A nanobody against a Comamonas nucleotidyltransferase domain

The starting design is a 117-residue nanobody that rests its three CDR loops and part of its framework against a largely helical patch of its target, a nucleotidyltransferase domain-containing protein from Comamonas. All structures and binding effects here are computed rather than measured, and they may be mistaken.

Target: MPSDLLESLRAVLRGFPSVRLAVLFDSTAQGRARADSDLDLAVDAGRALTAAQRLQLVRALAQKTGRAVDLVDLTDVGVPLLGQIARHGKRVVGSSADFGRLIHRSLIEEADFMPLRQRMLDERRRAWIGR

Starting nanobody: EVQLVESGGGLVQPGGSLRLSCVGSGRIFGTFLVGWYRQAPGQEPEFLARIFGESNALYADSVKGRFTISRDLAKSTVYLQMDYLKPEDTAVYYCNAEDDDSVDDAWGQGTQVTVSS

A model of the two together, with the target as the first chain:
């Protein structure tokens, strides 16, 4: 991940101080990169972004980077996208503790998803199955 | 500044096991987000696993159930236990650490793993 992009994103996000965690999760996480790929950014501002806040942030990011922006609000994202962000995401803004909470949330929510729940039961004797 | 050294690579038969180590030096290694990646020649790096704190571990689907990431804080070391190795696991394996204070990740030099009969 080029440091010029990360600093550009951080510069924009300094104007949005309610954003306490921002994670970049573009096509690099899928093993493919296109030069003109959208900018995929997940943000947590403590509560759901209003439509106005979302628009302001998307515009600022697009102006700074010259890329189309796909903005994800972490307050309402679910599996499987949450899992992709936790595994492959690059932290842009926020502390290790903030990202750690995201990782923890991802683990909990993936354990509740049916295929992941079956895998967890197989690895741990959490239920009446007796492993 | 964090410096990372990988070790534990080598030649192993299919179905075998290896344990890779990533030793960190410098700042407080235990608060870093640490991950393992691999790269075969001519391919993009592939995420394998990452750990935060002592036990918050995530895995790529391709290695889940076969690879286990763990951490020994007293030794400033993160491990990747690799079981049931397959020829397609052949690659150079790298560890990576993310620091709160730096835009750039720390990377090790890599350790070669070759799975062949």
């Amino acid at each position: 991940m080029p440091s010029d992009l990360l600093e550009s994103l951080r510069a924009v996000l300094r104007g949005f101080p309610s954003v306490r965690l921002a994670v970049l999760f573009d096509s690099t996480a899928q093993g493919r990169a296109r030069a003109d790929s959208d900018l995929d950014l997940a943000v947590d501002a403590g509560r759901a972004l209003t439509a106005a806040q979302r628009l302001q942030l998307v515009r600022a990011l697009a102006q700074k980077t010259g890329r189309a922006v796909d903005l994800v609000d972490l307050t309402d994202v679910g599996v499987p996208l949450l899992g992709q962000i936790a595994r492959h995401g690059k932290r842009v803004v926020g502390s290790s503790a903030d990202f750690g909470r995201l990782i923890h949330r991802s683990l909990i929510e993936e354990a509740d998803f049916m295929p992941l729940r079956q895998r967890m039961l197989d690895e741990r004797r959490r239920a009446w199955i007796g492993r | 500044e964090v410096q990372l050294v990988e070790s534990g690579g080598g030649l192993v038969q299919p179905g075998g096991s290896l344990r890779l180590s990533c030793v960190g030096s410098g700042r407080i290694f235990g608060t870093f987000l640490v991950g393992w990646y691999r790269q075969a020649p001519g391919q993009e790096p592939e995420f394998l696993a990452r750990i935060f704190g002592e036990s918050n571990a995530l895995y790529a689907d391709s290695v889940k159930g076969r690879f286990t990431i763990s951490r020994d804080l007293a030794k400033s070391t993160v491990y990747l236990q690799m079981d049931y190795l397959k020829p397609e696991d052949t690659a150079v394996y790298y560890c990576n650490a993310e620091d709160d204070d730096s835009v750039d990740d720390a990377w090790g030099q890599g350790t070669q793993v070759t799975v062949s009969s």

Residues are numbered sequentially along each chain, not by an antibody scheme. The binder's Leu33, Phe47, Phe52 and Leu58 pack against the target from Ala86 to Leu107, while its acidic CDR3 lies beside target Lys90 and Arg91. Each mutant is built on the baseline, the best design so far, and compared with it.

The first mutant is p.Arg50Trp + p.Asp105Trp. In CDR2, Arg50 hydrogen-bonds to the backbone of target Ala86, Arg87 and Gly89, and in CDR3, Asp105 forms a salt bridge with target Lys90. After these substitutions, the binder shows a large loss in predicted affinity. No reliable pose emerges. Two bulky rings probably cannot replace those polar contacts, though the blame cannot be divided between them.

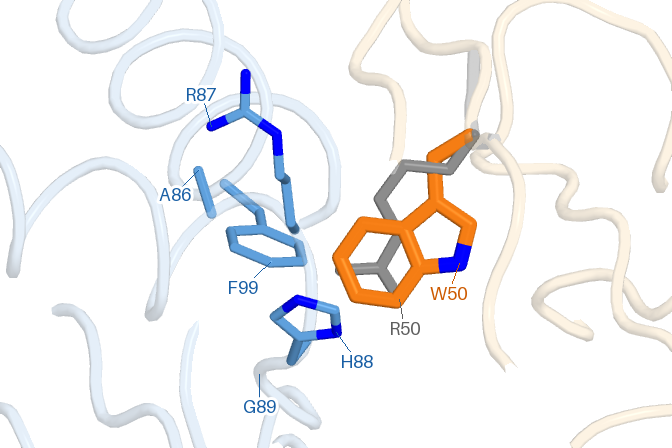
p.Arg50Trp laid onto the earlier pose, with the old side chain gray, the new one orange and target Ala86 to Gly89 and Phe99 blue. Here and below, any dashes link polar atoms that lie close in one sampled model; some don't hold up in repeat predictions, and the text doesn't count them.

In p.Arg50His + p.Asp104Ile, the same arginine changes along with a CDR3 aspartate that only grazes target Ser3. What this pair does to modelled binding is weaken it severely. The complex again has no dependable arrangement. Histidine can donate hydrogen bonds but may lack arginine's reach, and the isoleucine could also contribute.

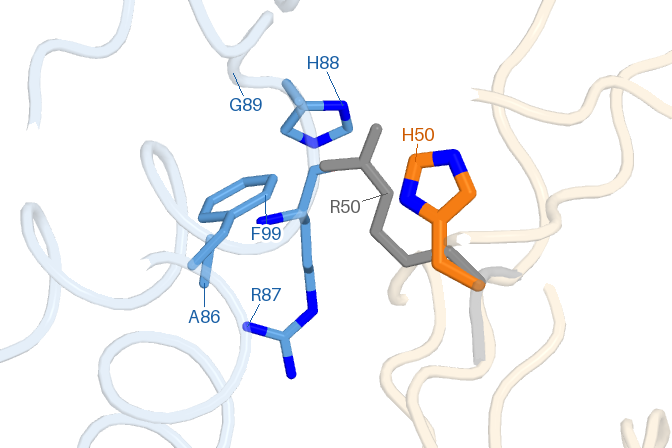
p.Arg50His laid onto the earlier pose, beside target Ala86 to Gly89 and Phe99.

Next, p.Glu98Asp shortens a CDR3 side chain that brushes target Gly89, Lys90 and Arg91. Relative to the baseline, it makes the nanobody a better predicted binder. Asp98 forms a salt bridge with target Arg91, while the binder's Val103 and Asp105 gain packing on target Leu6 and Lys90, respectively. The shorter acid may let the whole loop sit closer. This becomes the baseline.

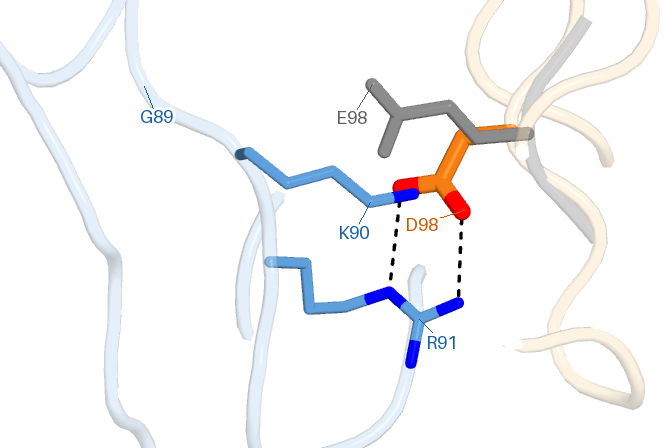
p.Glu98Asp with target Gly89, Lys90 and Arg91.

With p.Asp100Ala, the substitution falls on a CDR3 residue that pairs with target Arg91 and hydrogen-bonds to both the backbone and side chain of target Ser96. The mutation compromises predicted affinity. Ala100 makes only glancing contact with either, so the missing carboxylate is the likely cause. The baseline stays.

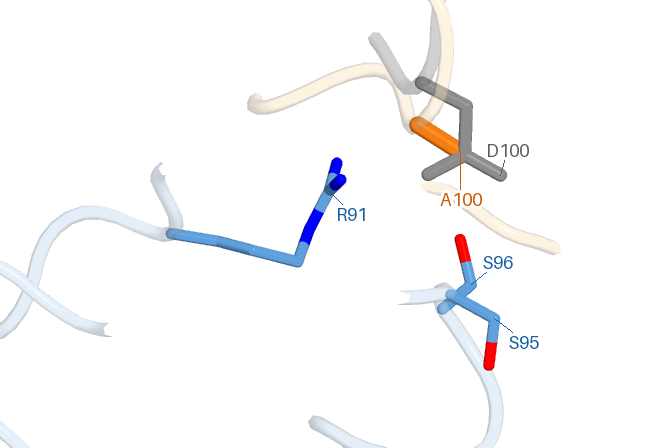
p.Asp100Ala with target Arg91, Ser95 and Ser96.

The mutant p.Thr31Val + p.Asp98Glu alters a CDR1 threonine at the fringe of target Ser96 and the aspartate paired with target Arg91. Given these substitutions, the model expects diminished binding. Val31 remains peripheral and Glu98 keeps the salt bridge this time, but the binder's Val103 loses its packing on target Leu6. This fits the idea that the acid's length affects how the loop sits, although the valine may share responsibility.

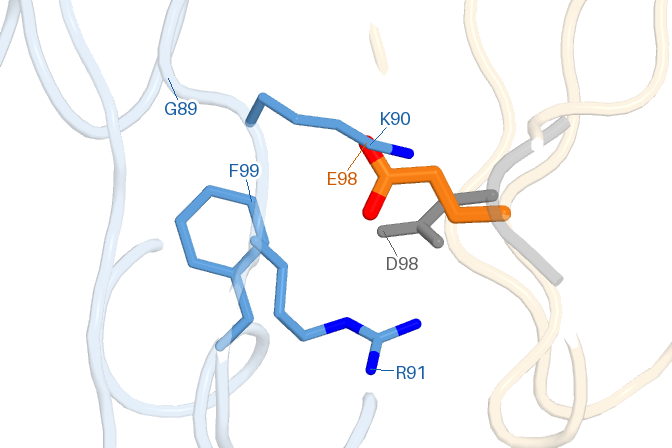
p.Asp98Glu with target Gly89, Lys90, Arg91 and Phe99.

In p.Arg50Gly + p.Val103Ile, the backbone-binding arginine changes together with a CDR3 valine that packs on target Ser3, Leu6 and Arg10. Swapped into the baseline, the pair badly impairs predicted binding. The model cannot place the binder with confidence. Glycine has no side chain to offer the target's backbone, which seems a likelier cause than isoleucine's extra carbon, but neither is tested alone.

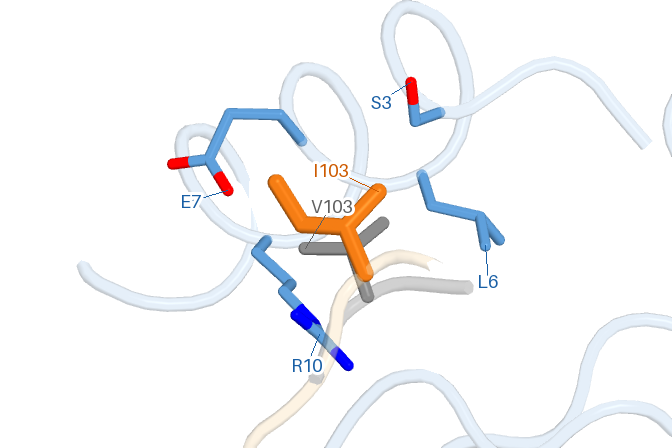
p.Val103Ile laid onto the earlier pose, beside target Ser3, Leu6, Glu7 and Arg10.

The combination p.Asp98Tyr + p.Asp100Lys replaces both aspartates that pair with target Arg91. Afterwards, the binder shows a steep drop in computed affinity. It adopts a different pose, with Tyr98 on target Arg87, Ile103 and Leu107, and Lys100 on target Arg87 and Phe99. Losing both acids and adding a positive charge plausibly drives the loop away from that arginine.

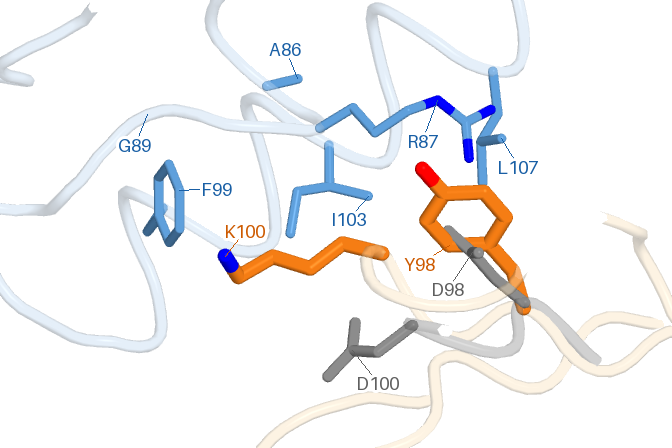
p.Asp98Tyr + p.Asp100Lys, with the old binder laid onto the new pose near target Arg87, Phe99, Ile103 and Leu107.

Then p.Asp100Pro revisits the aspartate that links target Arg91 and Ser96. Its effect on predicted binding is to weaken it greatly. Pro100 hardly reaches target Ser96, and the salt bridge and hydrogen bonds are gone. The penalty exceeds alanine's, perhaps because proline also constrains the backbone.

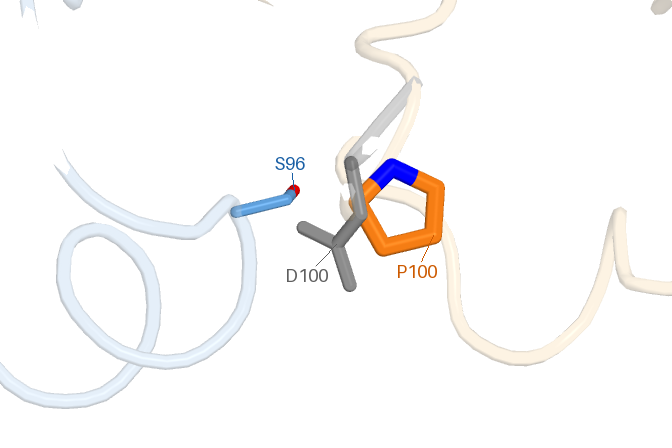
p.Asp100Pro, with the old binder laid onto the new pose near target Ser96.

In CDR2, p.Asn56Ile + p.Leu58Ile changes an asparagine that hydrogen-bonds to target His104 and touches Leu107, and a leucine that packs on target Ala86, Arg87, Ile103 and Leu107. Relative to the baseline, the pair yields a better predicted binder. Ile56 packs on target Ile103 and His104, and Ile58 keeps the leucine's partners except Ala86. Elsewhere, binder Asp98 gains a backbone hydrogen bond to target Ser96, and Val103 comes off target Leu6. Nonpolar packing may suit this greasy helix face better than an exposed hydrogen bond does. Both substitutions are carried forward and share the credit.

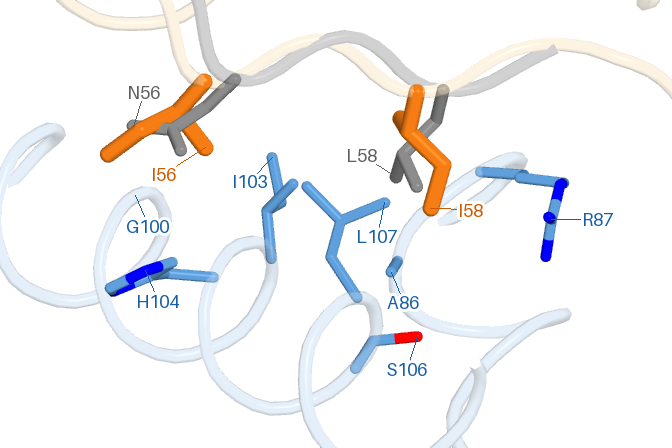
p.Asn56Ile + p.Leu58Ile with target residues including Arg87, Ile103, His104 and Leu107.

The mutant p.Leu33Gln + p.Asp100Ile changes a CDR1 leucine lying on target Phe99 and Ile103, plus the aspartate bound to target Arg91 and Ser96. The combination sharply compromises predicted affinity. No convincing pose is found. A polar group now faces a hydrophobic patch and a hydrocarbon faces polar partners, and either mismatch could be costly.

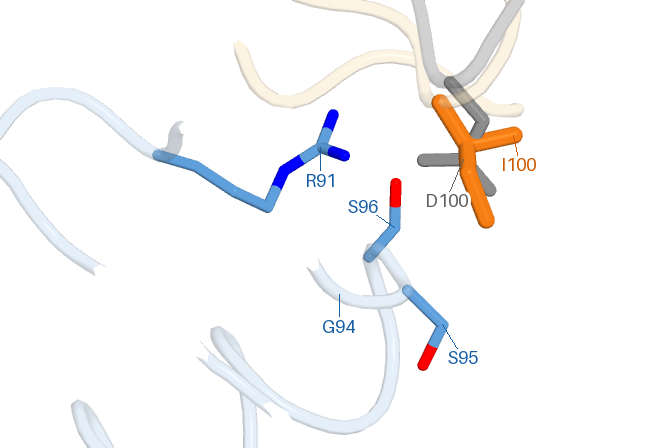
p.Asp100Ile with target Arg91, Gly94, Ser95 and Ser96.

In p.Phe32Ala + p.Val103Pro, the CDR1 phenylalanine has no consistent target contact, and the valine now only skims the target's first helix and Lys90. Given this pair, the model expects improved binding. Ala32 stays off the target, while Pro103 makes a backbone hydrogen bond to target Arg10. Binder Asp98 loses its bond to target Ser96, but binder Lys64 no longer sits near the like-charged target Arg87. Proline may hold CDR3 in a useful shape, though an indirect effect of the alanine is possible. Both enter the baseline.

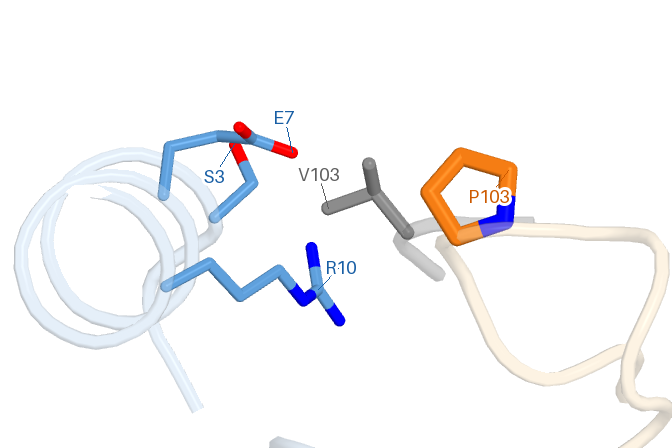
p.Val103Pro with target Ser3, Glu7 and Arg10.

Also in CDR3, p.Asp99Pro + p.Ser102Ala replaces an aspartate whose backbone hydrogen-bonds to target Arg91 and a serine with no stable contact. Swapped in, the pair does not appreciably alter predicted binding. Pro99 keeps the bond, presumably through its carbonyl, and Ala102 stays clear of the target. A backbone hydrogen bond to target Ser96 passes from binder Thr31 to Asp98. Neither old side chain seems to contribute much, and the baseline stands.

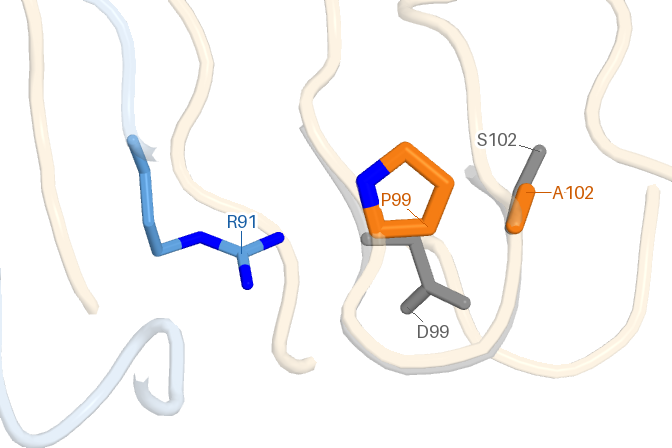
p.Asp99Pro + p.Ser102Ala with target Arg91.

The single substitution p.Arg50Phe acts where the arginine now bonds to the backbone of target Ala86 and Gly89 and packs on target Phe99 and Ile103. After it, the binder shows a major loss in predicted affinity. No trustworthy pose remains, and here position 50 alone is responsible. A phenyl ring can pack but cannot donate hydrogen bonds, suggesting that the site needs arginine's long reach and polar tip.

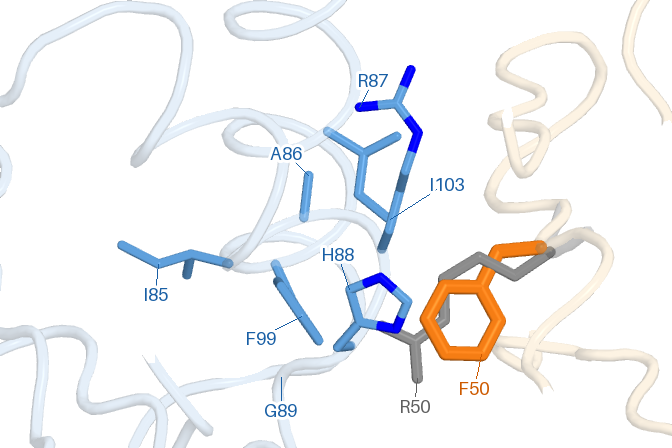
p.Arg50Phe laid onto the earlier pose, beside target Ile85 to Gly89, Phe99 and Ile103.

With p.Asp98Lys, an aspartate paired with target Arg91 becomes a base. What this does to computed binding is weaken it drastically. Lys98 packs on target Arg91 but puts its positive charge near both that residue and target Arg10. Binder Ile58 gains contact with target Ala86, while Thr31, Arg50 and Asp99 each lose hydrogen bonding to the target. Repulsion probably unsettles the wider interface.

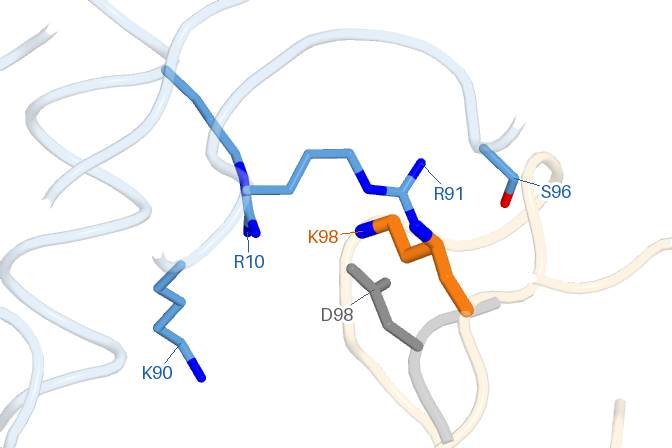
p.Asp98Lys with target Arg10, Lys90, Arg91 and Ser96.

On its own, p.Asp99Pro again changes the residue whose backbone bonds to target Arg91. Relative to the baseline, it gives a roughly equivalent predicted binder. That bond survives, and the one to target Ser96 again shifts from binder Thr31 to Asp98. Unlike its two neighbors, this aspartate appears not to need its charge. The substitution is not kept.

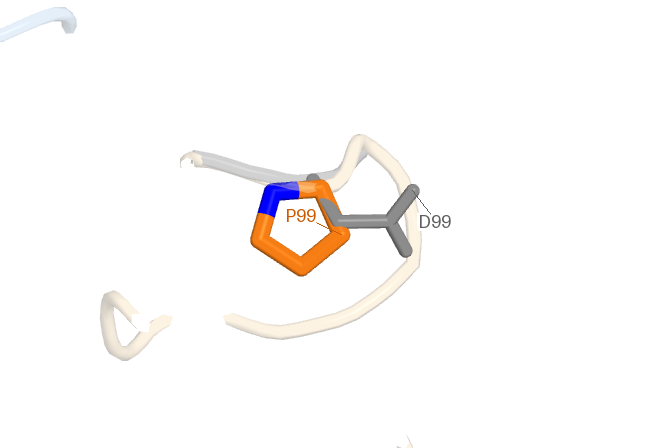
p.Asp99Pro, with no target residue close enough to be drawn.

In CDR1, p.Ile28Thr + p.Leu33Ile changes an isoleucine without lasting target contact and the leucine on target Phe99 and Ile103. The pair essentially spares predicted affinity. Thr28 stays away from the target, and Ile33 keeps both partners while adding target Ser96. Binder Asp98 and Asp105 gain contacts too, but Thr31 loses its hydrogen bond. Similar hydrophobic bulk seems sufficient at position 33, and the baseline is unchanged.

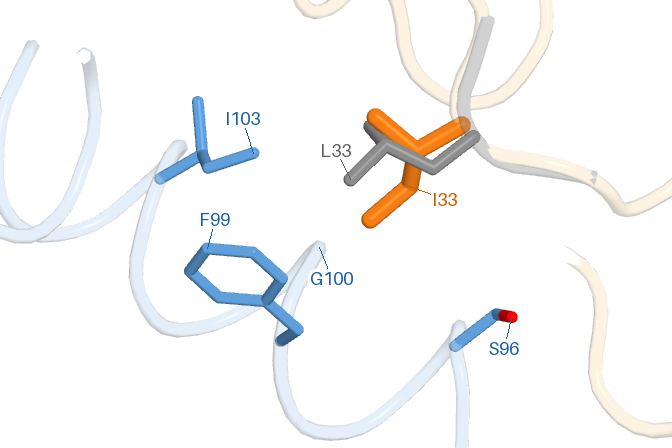
p.Leu33Ile with target Ser96, Phe99, Gly100 and Ile103.

The best design overall carries p.Phe32Ala + p.Asn56Ile + p.Leu58Ile + p.Glu98Asp + p.Val103Pro. It is predicted to bind far better than the start, with a confidently modelled interface.

Final nanobody: EVQLVESGGGLVQPGGSLRLSCVGSGRIFGTALVGWYRQAPGQEPEFLARIFGESIAIYADSVKGRFTISRDLAKSTVYLQMDYLKPEDTAVYYCNADDDDSPDDAWGQGTQVTVSS

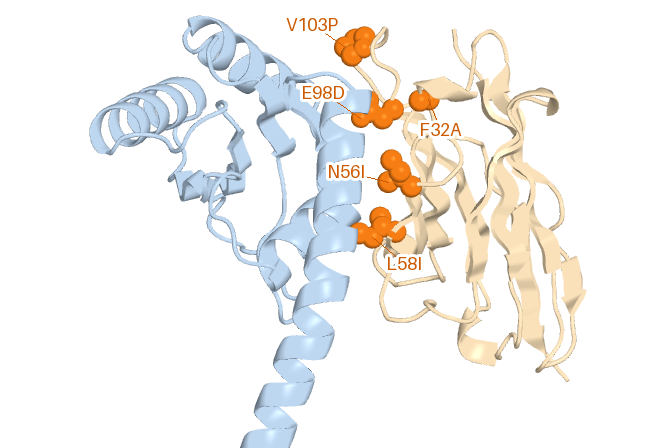
The final complex, with the target pale blue, the binder pale orange and side chains that differ from the start as orange spheres.

For this target, the predictions favor arginine at binder position 50, reaching the backbone of target Ala86 and Gly89, amid nonpolar side chains: leucine or isoleucine at 33, isoleucines at 56 and 58, and the phenylalanines at 47 and 52, which were never varied. In CDR3 they favor aspartates at 98 and 100 facing target Arg91, with Asp100 also bonding to target Ser96. Binder Asp105 pairs with target Lys90, and Pro103, introduced alongside Ala32, bonds to target Arg10, though neither is tested alone. Binder positions 28, 99 and 102 look tolerant. The predictions argue against replacing Arg50, removing the acid at 100, or bringing positive charge near the target's Arg91.